Mutating a nanobody against an LpdD-like chaperone-like domain

The target is an LpdD-like chaperone-like domain-containing protein from Campylobacterota, and the sequence used may be just one domain of it.

Target sequence: MILISYGDNRCTVYLTYSYIGQDLLVIITGGDKHIGGISLTDTNGILSIKKEGHKEDIISKMVSPLIYEKTKKDTLVVCGIHLDNITKDEIDTIMENVKVCVNKFLKAIDE

The binder is a 113-residue nanobody (VHH).

Starting sequence: QVQLQESGGGLVQAGGSLRLSCAASGNTFSSYYMGWYRQAPGKEREFVAAINSNGWAIYADSVKGRFTISRDNAKNTVYLQMNSLKPEDTAVYYCASGARRYWGQGTQVTVSS

Folding the sequences together gives this model.
Amino acid sequence: MILISYGDNRCTVYLTYSYIGQDLLVIITGGDKHIGGISLTDTNGILSIKKEGHKEDIISKMVSPLIYEKTKKDTLVVCGIHLDNITKDEIDTIMENVKVCVNKFLKAIDE
Amino acid sequence: QVQLQESGGGLVQAGGSLRLSCAASGNTFSSYYMGWYRQAPGKEREFVAAINSNGWAIYADSVKGRFTISRDNAKNTVYLQMNSLKPEDTAVYYCASGARRYWGQGTQVTVSS
């Protein structure tokens, strides 16, 4: 199991991945980890599910199709990031940390 | 339902520039992921560029450094600035939303040498 992480304190983002055959499963977590949002991208586009009261589907919707277009592999992203009393600066930091983790992931699987 | 309207295509000399626009309407996926694809005659439709709502953009290697994707989230509009155009860029350019779920009708870009 390969773990990628980036960030500091409670804004640290973790990314792990595995293959389901030729398809990708990517799990992105932070803070109080859970399943909040799910997005699958294939040649027909994106399908997403969110748990009621969770906003992590924004991250899965953002990441899943980008990974699909760079890899041409069907990509399932599961995201669960929760911080109590999260600030706007922390939201921006987490989004940047997600981007860094995904870029590290894309580099790792390209080689 | 998502409706996509491309504009800005045309004929241009090699080395020139064009700016494509895609206006999206509707309330599905368009606010999270928008992209451009192209299809030359006799070829499969290929990915060109995409951008999400936070401004994170990715590009096909063949256009990196020459094309820039951008978006205006208030207008739900995506732009493709195409610089240093080559004859190999000649294609019908399609705007897409929801990864590959919703498509516009396409706009022709022809680059003459």

Numbering runs sequentially along each chain, without an antibody scheme. The site includes a helical face of the target, bearing Met62, Pro65, Leu66, Tyr68, Glu69 and Lys70, and a neighbouring stretch of loop and strand from Asp42 to Ile46. All structures and outcomes here are computed predictions, unchecked by experiment.

Each step mutates the template, the best design so far, and is compared with it.

Step 1. If Y33R, in CDR1, is tested, it should come out behind the template. The binder's Tyr33 rests on the target's Pro65 and Leu66, whereas the arginine variant has no reliable pose. A charged group is probably a poor match for this nonpolar patch.

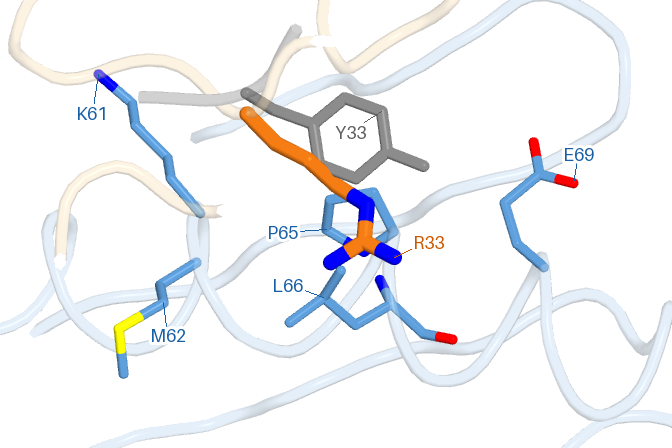
Y33R overlaid on the template's pose near Pro65 and Leu66, with the old side chain gray, the new one orange and target residues blue. Throughout, dashed lines are the polar contacts of just the one model drawn; the text goes by what most predictions agree on, which may be fewer bonds.

Step 2. F29I, in CDR1, versus the template: the predicted binding advantage goes to the template. The binder's Phe29 only grazes the target's Lys61, yet with isoleucine the nanobody cannot be placed confidently. So faint a contact hardly explains this; the ring may instead support the loop's shape.

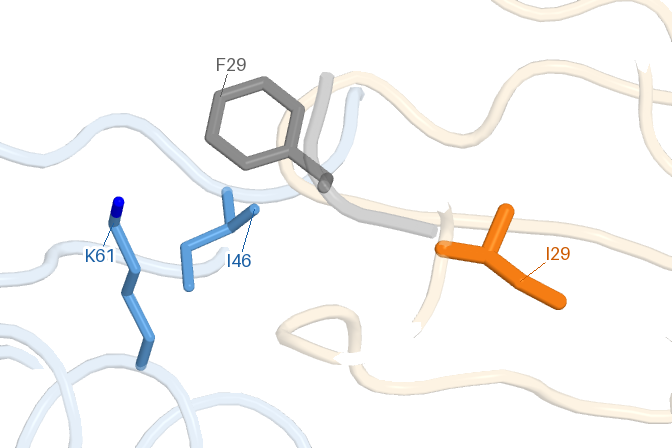
F29I overlaid on the template's pose, beside the target's Ile46 and Lys61.

Step 3. Variant G98N, in CDR3, is predicted to enhance affinity and becomes the template. The binder's Gly98 forms a backbone-to-backbone hydrogen bond with the target's Ile46, while Asn98 merely brushes Gly45 and Ile46. Giving up a hydrogen bond does not account for a gain, so the cause is unclear.

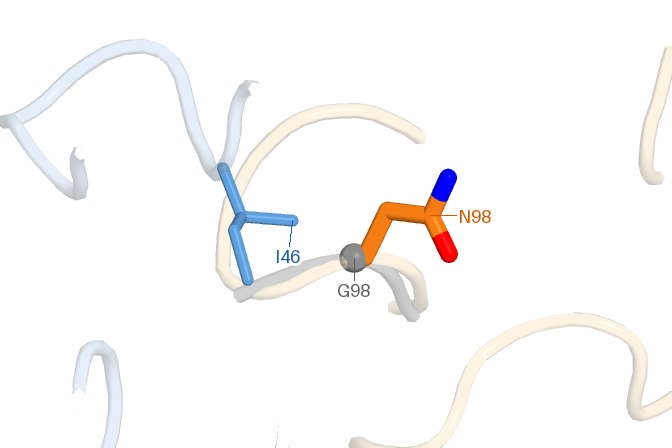
G98N beside the target's Ile46.

Step 4. If Y33M is tested, it should come out ahead of the template, so it is carried forward. Like tyrosine, methionine lies against the target's Pro65 and Leu66, and its flexible, nonpolar chain may fit them more comfortably. Elsewhere, the binder's Tyr32 gains contact with target Ile46, and Ala99 with Pro65. The target's Lys70 loses a backbone hydrogen bond with binder Tyr59 and a salt bridge with binder Asp61.

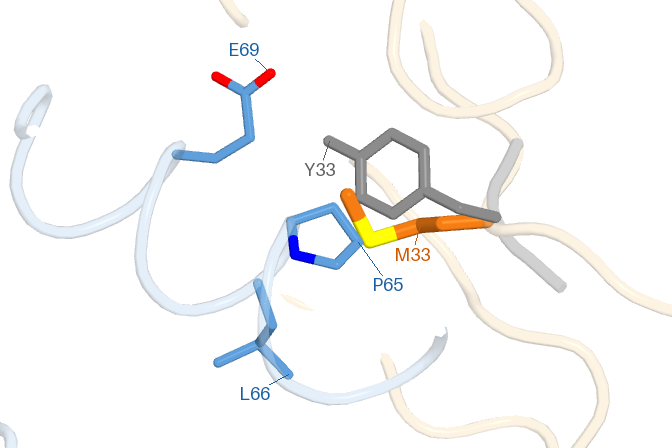
Y33M with the target's Pro65, Leu66 and Glu69.

Step 5. I58N, in CDR2, versus the template: a large predicted advantage to the template. The binder's Ile58 sits against the target's Leu66 and Lys70, and with asparagine no dependable pose emerges. A polar amide likely makes a poor cover for leucine and the hydrocarbon stem of lysine.

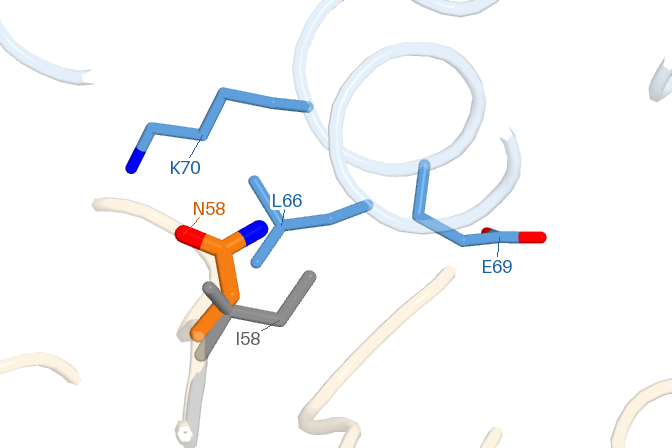
I58N with the target's Leu66, Glu69 and Lys70.

Step 6. Variant R100Y, in CDR3, is predicted to lower affinity sharply. The binder's Arg100 leans on the target's Thr43 and Tyr68 and forms a salt bridge with Glu69, despite the like charge of Lys72 nearby. The tyrosine variant has no trustworthy pose, plausibly because a neutral ring cannot replace that ion pair.

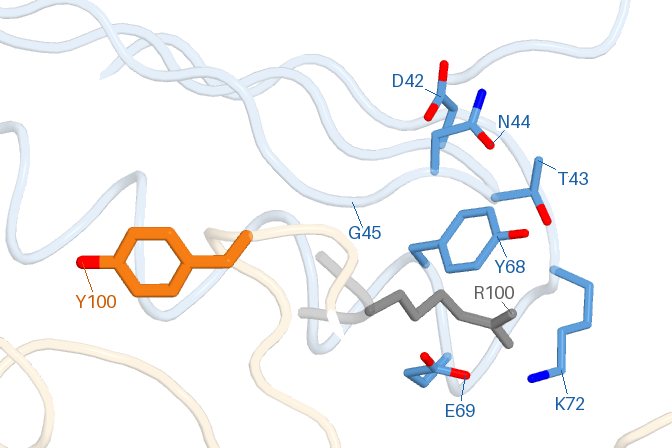
R100Y overlaid on the template's pose, near the target's Thr43, Tyr68, Glu69 and Lys72.

Step 7. If Y32W, in CDR1, is tested, it should trail the template. The binder's Tyr32 touches the target's Ile46 and Lys61, but the bulkier tryptophan holds no lasting contact, and binder Ala99 leaves Pro65. The links from binder Tyr59 and Asp61 to target Lys70 return, apparently without making up the loss.

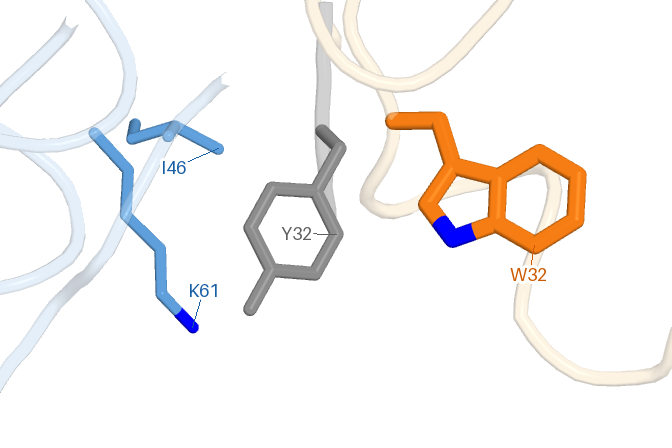
Y32W with the target's Ile46 and Lys61.

Step 8. I58T versus the template: predicted binding strongly favors the template. Threonine keeps the contact with the target's Leu66 but loses Lys70, although binder Tyr59 and Asp61 again bond to that lysine. The branched shape survives, so the shorter reach and added hydroxyl are the likely problems.

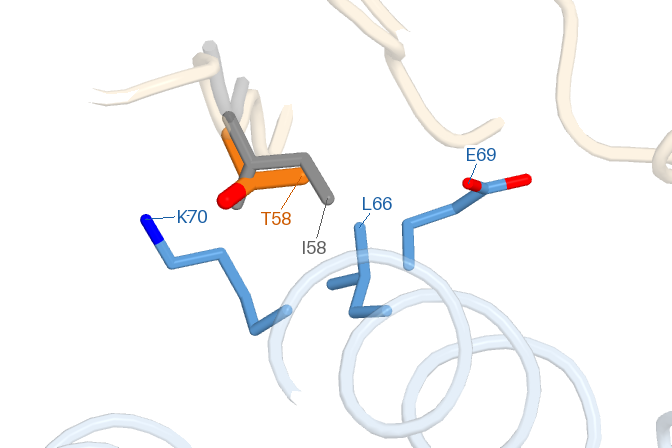
I58T with the target's Leu66, Glu69 and Lys70.

Step 9. Variant M33I is predicted to lower affinity greatly. The binder's Met33 covers the target's Pro65 and Leu66, while isoleucine leaves the pose uncertain. Both residues are hydrophobic, which points to shape: isoleucine branches next to the backbone and may be unable to settle as methionine does.

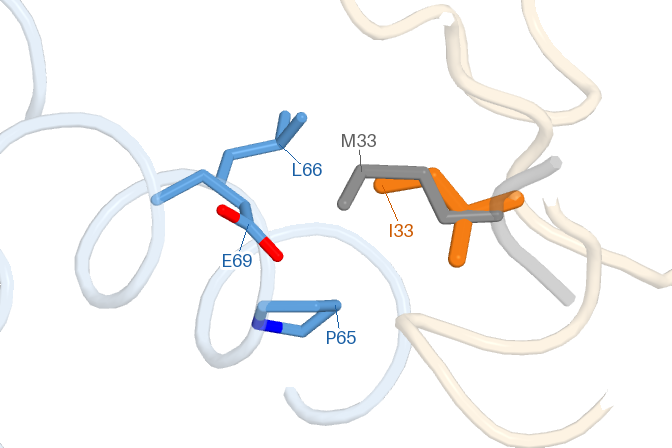
M33I with the target's Pro65, Leu66 and Glu69.

Step 10. If I58V is tested, it should fall behind the template. Valine retains both target partners, Leu66 and Lys70, although binder Tyr32 loses Ile46. The penalty is milder than with the similarly sized threonine, suggesting that nonpolar character matters most here and that isoleucine's extra carbon improves the fit.

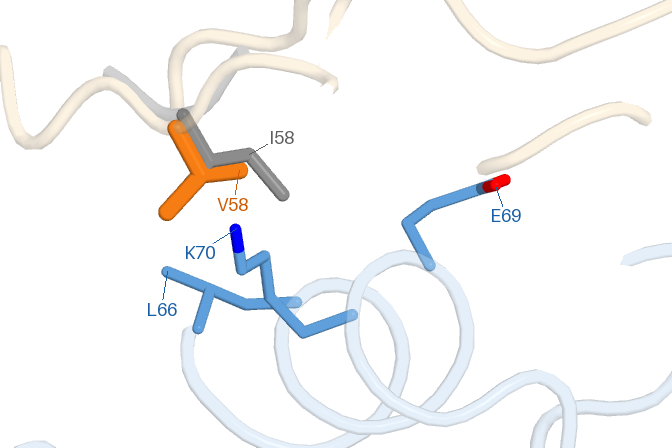
I58V with the target's Leu66, Glu69 and Lys70.

Step 11. Y32I versus the template: the template has the predicted advantage. Tyrosine's contacts with the target's Ile46 and Lys61 disappear, and isoleucine makes no stable ones of its own. With a larger and a smaller replacement both losing touch, tyrosine's particular shape seems to suit this pose.

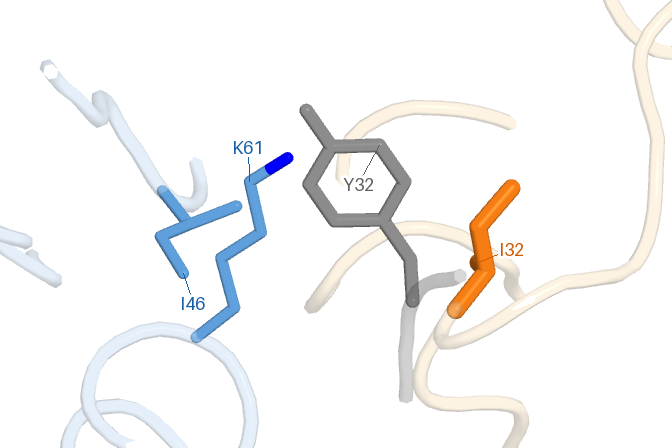
Y32I with the target's Ile46 and Lys61.

Step 12. Variant R100V is expected to lower affinity severely. Valine has neither arginine's charge for the target's Glu69 nor its length for lying along Thr43 and Tyr68, and no convincing pose is found. Relief from the positive charge of target Lys72 seems to be worth less than those contacts.

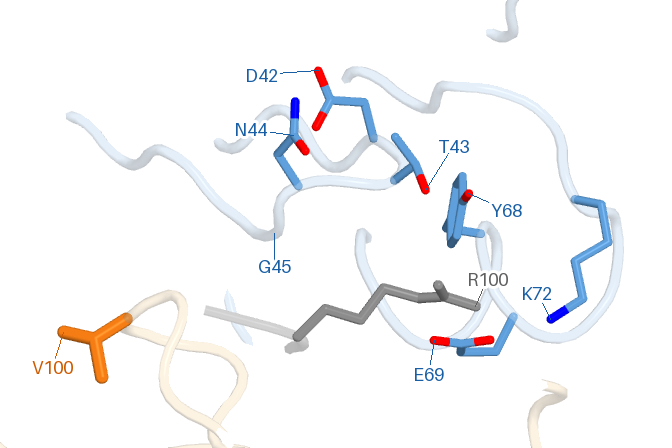
R100V overlaid on the template's pose, near the target's Thr43, Tyr68, Glu69 and Lys72.

Step 13. If N98S is tested, it should finish far behind the template. The binder's Asn98 only skims the target's Gly45 and Ile46, yet serine leaves the docking unresolved. The contacts offer no explanation, and neither does size alone, since the smaller glycine supports a pose in the starting design.

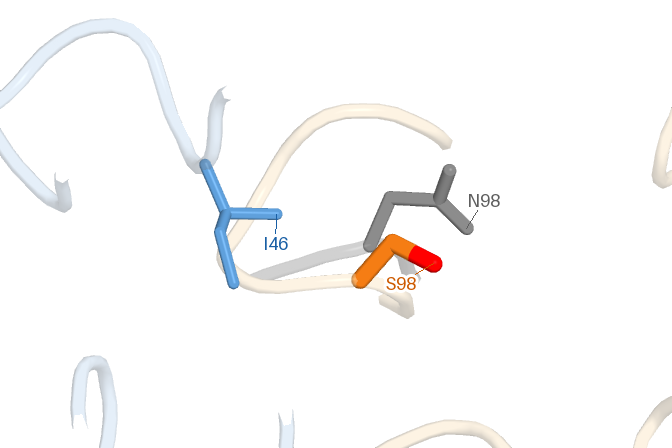
N98S beside the target's Ile46.

Step 14. R101N, in CDR3, versus the template: the predicted advantage goes to the variant, which becomes the template. The binder's Arg101 by now only grazes the target's Asn44 and Gly45, whereas Asn101 hydrogen-bonds to the Ile46 backbone, as arginine does in the starting design. Binder Arg100 also gains a hydrogen bond to target Thr43, while Tyr32 releases Ile46 and Lys61. The short amide may seat CDR3 more closely against the strand.

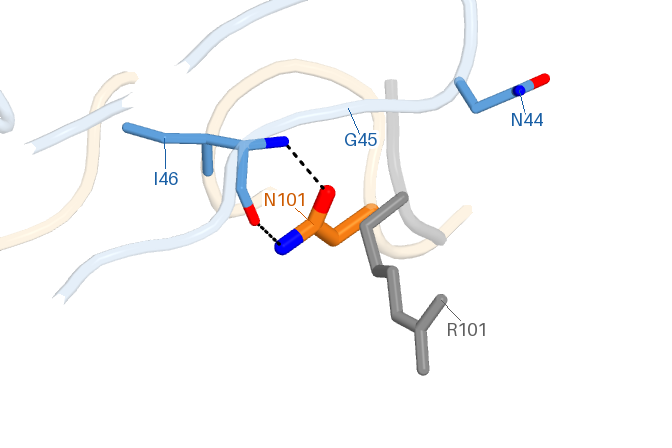
R101N with the target's Asn44, Gly45 and Ile46.

Step 15. Variant M33H is predicted to lower affinity. In this template the binder's Met33 contacts just Pro65 of the target, and histidine does the same. An unfavorable approach between binder Lys64 and target Lys70 even disappears. The contacts leave the decline unexplained, though a rigid, polar ring may suit proline less well than methionine does.

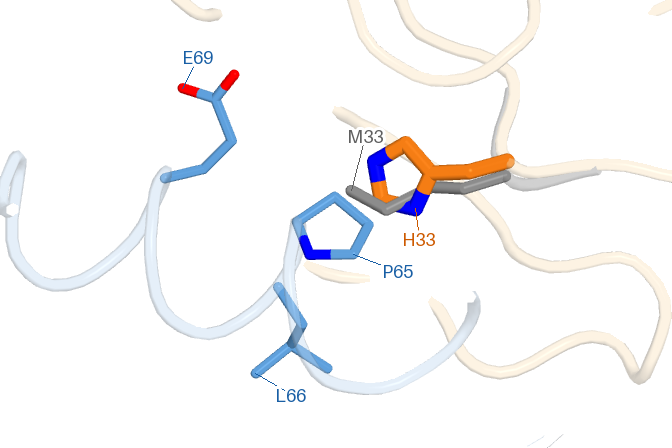
M33H with the target's Pro65, Leu66 and Glu69.

Step 16. If N52L, in CDR2, is tested, it should land far behind the template. The binder's Asn52 touches the target's Met62 and hydrogen-bonds to its backbone. Leucine reaches both Met62 and Leu66 but cannot make that bond, and binder Trp56 loses Met62. These losses appear to outweigh both the added nonpolar contact and the separation of binder Lys64 from target Lys70.

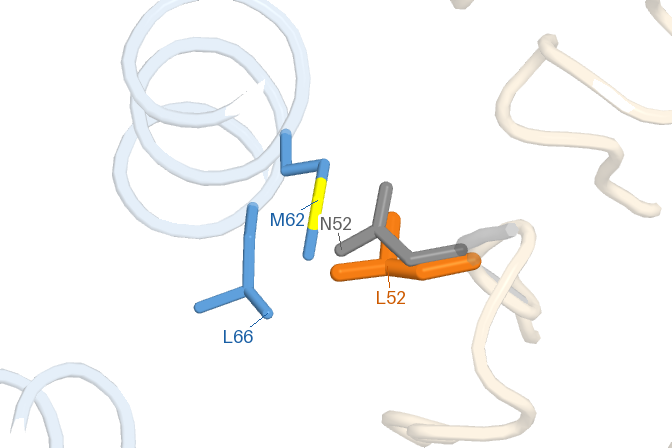
N52L with the target's Met62 and Leu66.

Step 17. I58N versus the template, which now carries Asn101: again a large predicted advantage to the template. Isoleucine's packing against the target's Leu66 and Lys70 gives way to an uncertain pose, so the apparent intolerance of an amide here persists after the CDR3 change.

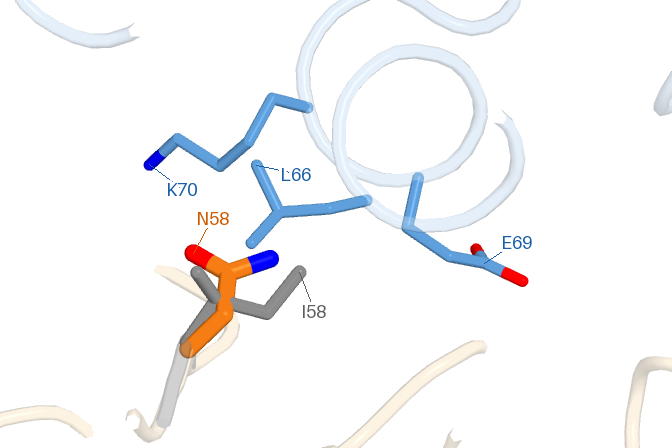
I58N overlaid on the template's pose, near the target's Leu66, Glu69 and Lys70.

Step 18. Variant I58H is predicted to lower affinity steeply. Histidine replaces the aliphatic surface facing the target's Leu66 and Lys70 with a flat, polar ring, and no credible pose results. As with asparagine and threonine, polarity is a likely culprit.

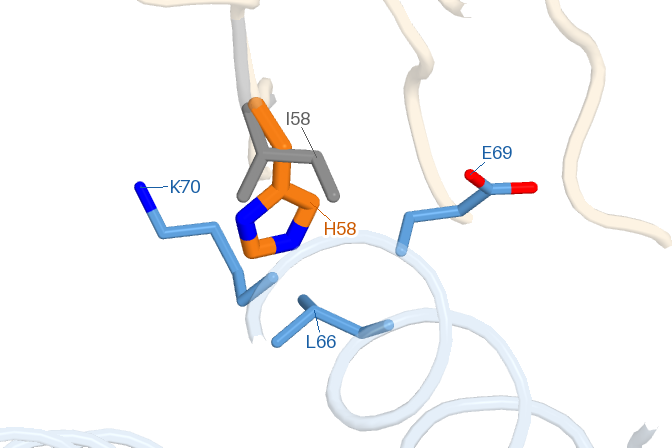
I58H overlaid on the template's pose, near the target's Leu66, Glu69 and Lys70.

The best design overall is Y33M/G98N/R101N. It is predicted to bind far better than the starting nanobody, with moderate confidence in the modelled interface.

Final sequence: QVQLQESGGGLVQAGGSLRLSCAASGNTFSSYMMGWYRQAPGKEREFVAAINSNGWAIYADSVKGRFTISRDNAKNTVYLQMNSLKPEDTAVYYCASNARNYWGQGTQVTVSS

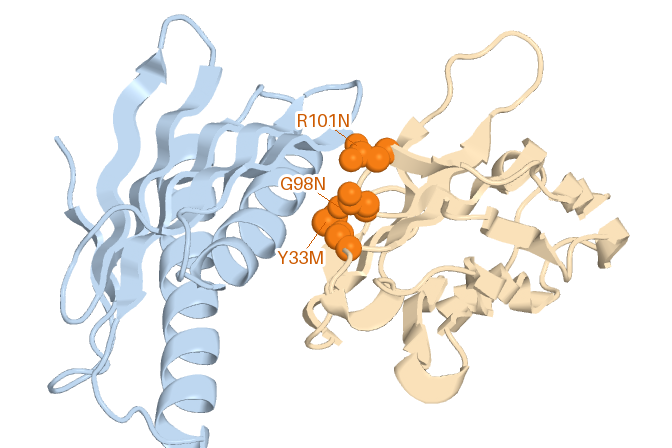
The final complex, with the target pale blue, the binder pale orange and side chains that differ from the start as orange spheres.

On the target's helical face, the predictions favor well-fitted nonpolar side chains: methionine at binder position 33 over Pro65, and isoleucine at 58 over Leu66 and Lys70. Beside them, they favor asparagine at 52, which bonds to the Met62 backbone. Binder Trp56 covers the target's Met62, Leu66, Lys99 and Val102, and framework residues Tyr37 and Phe47 meet Glu69, though none of these three is varied.

In CDR3, the predictions favor arginine at 100 to engage the target's Glu69, Tyr68 and Thr43, and asparagine at 101 to bond with the Ile46 backbone. They also prefer asparagine at 98 and phenylalanine at 29, for reasons the contacts do not reveal, and tyrosine at 32, although it is compared only before its contacts are lost.

They argue against polar or shorter residues at binder position 58, arginine, histidine or isoleucine at 33, and serine at 98. They also discourage trading the polar interactions of Asn52 or Arg100 for hydrophobic bulk.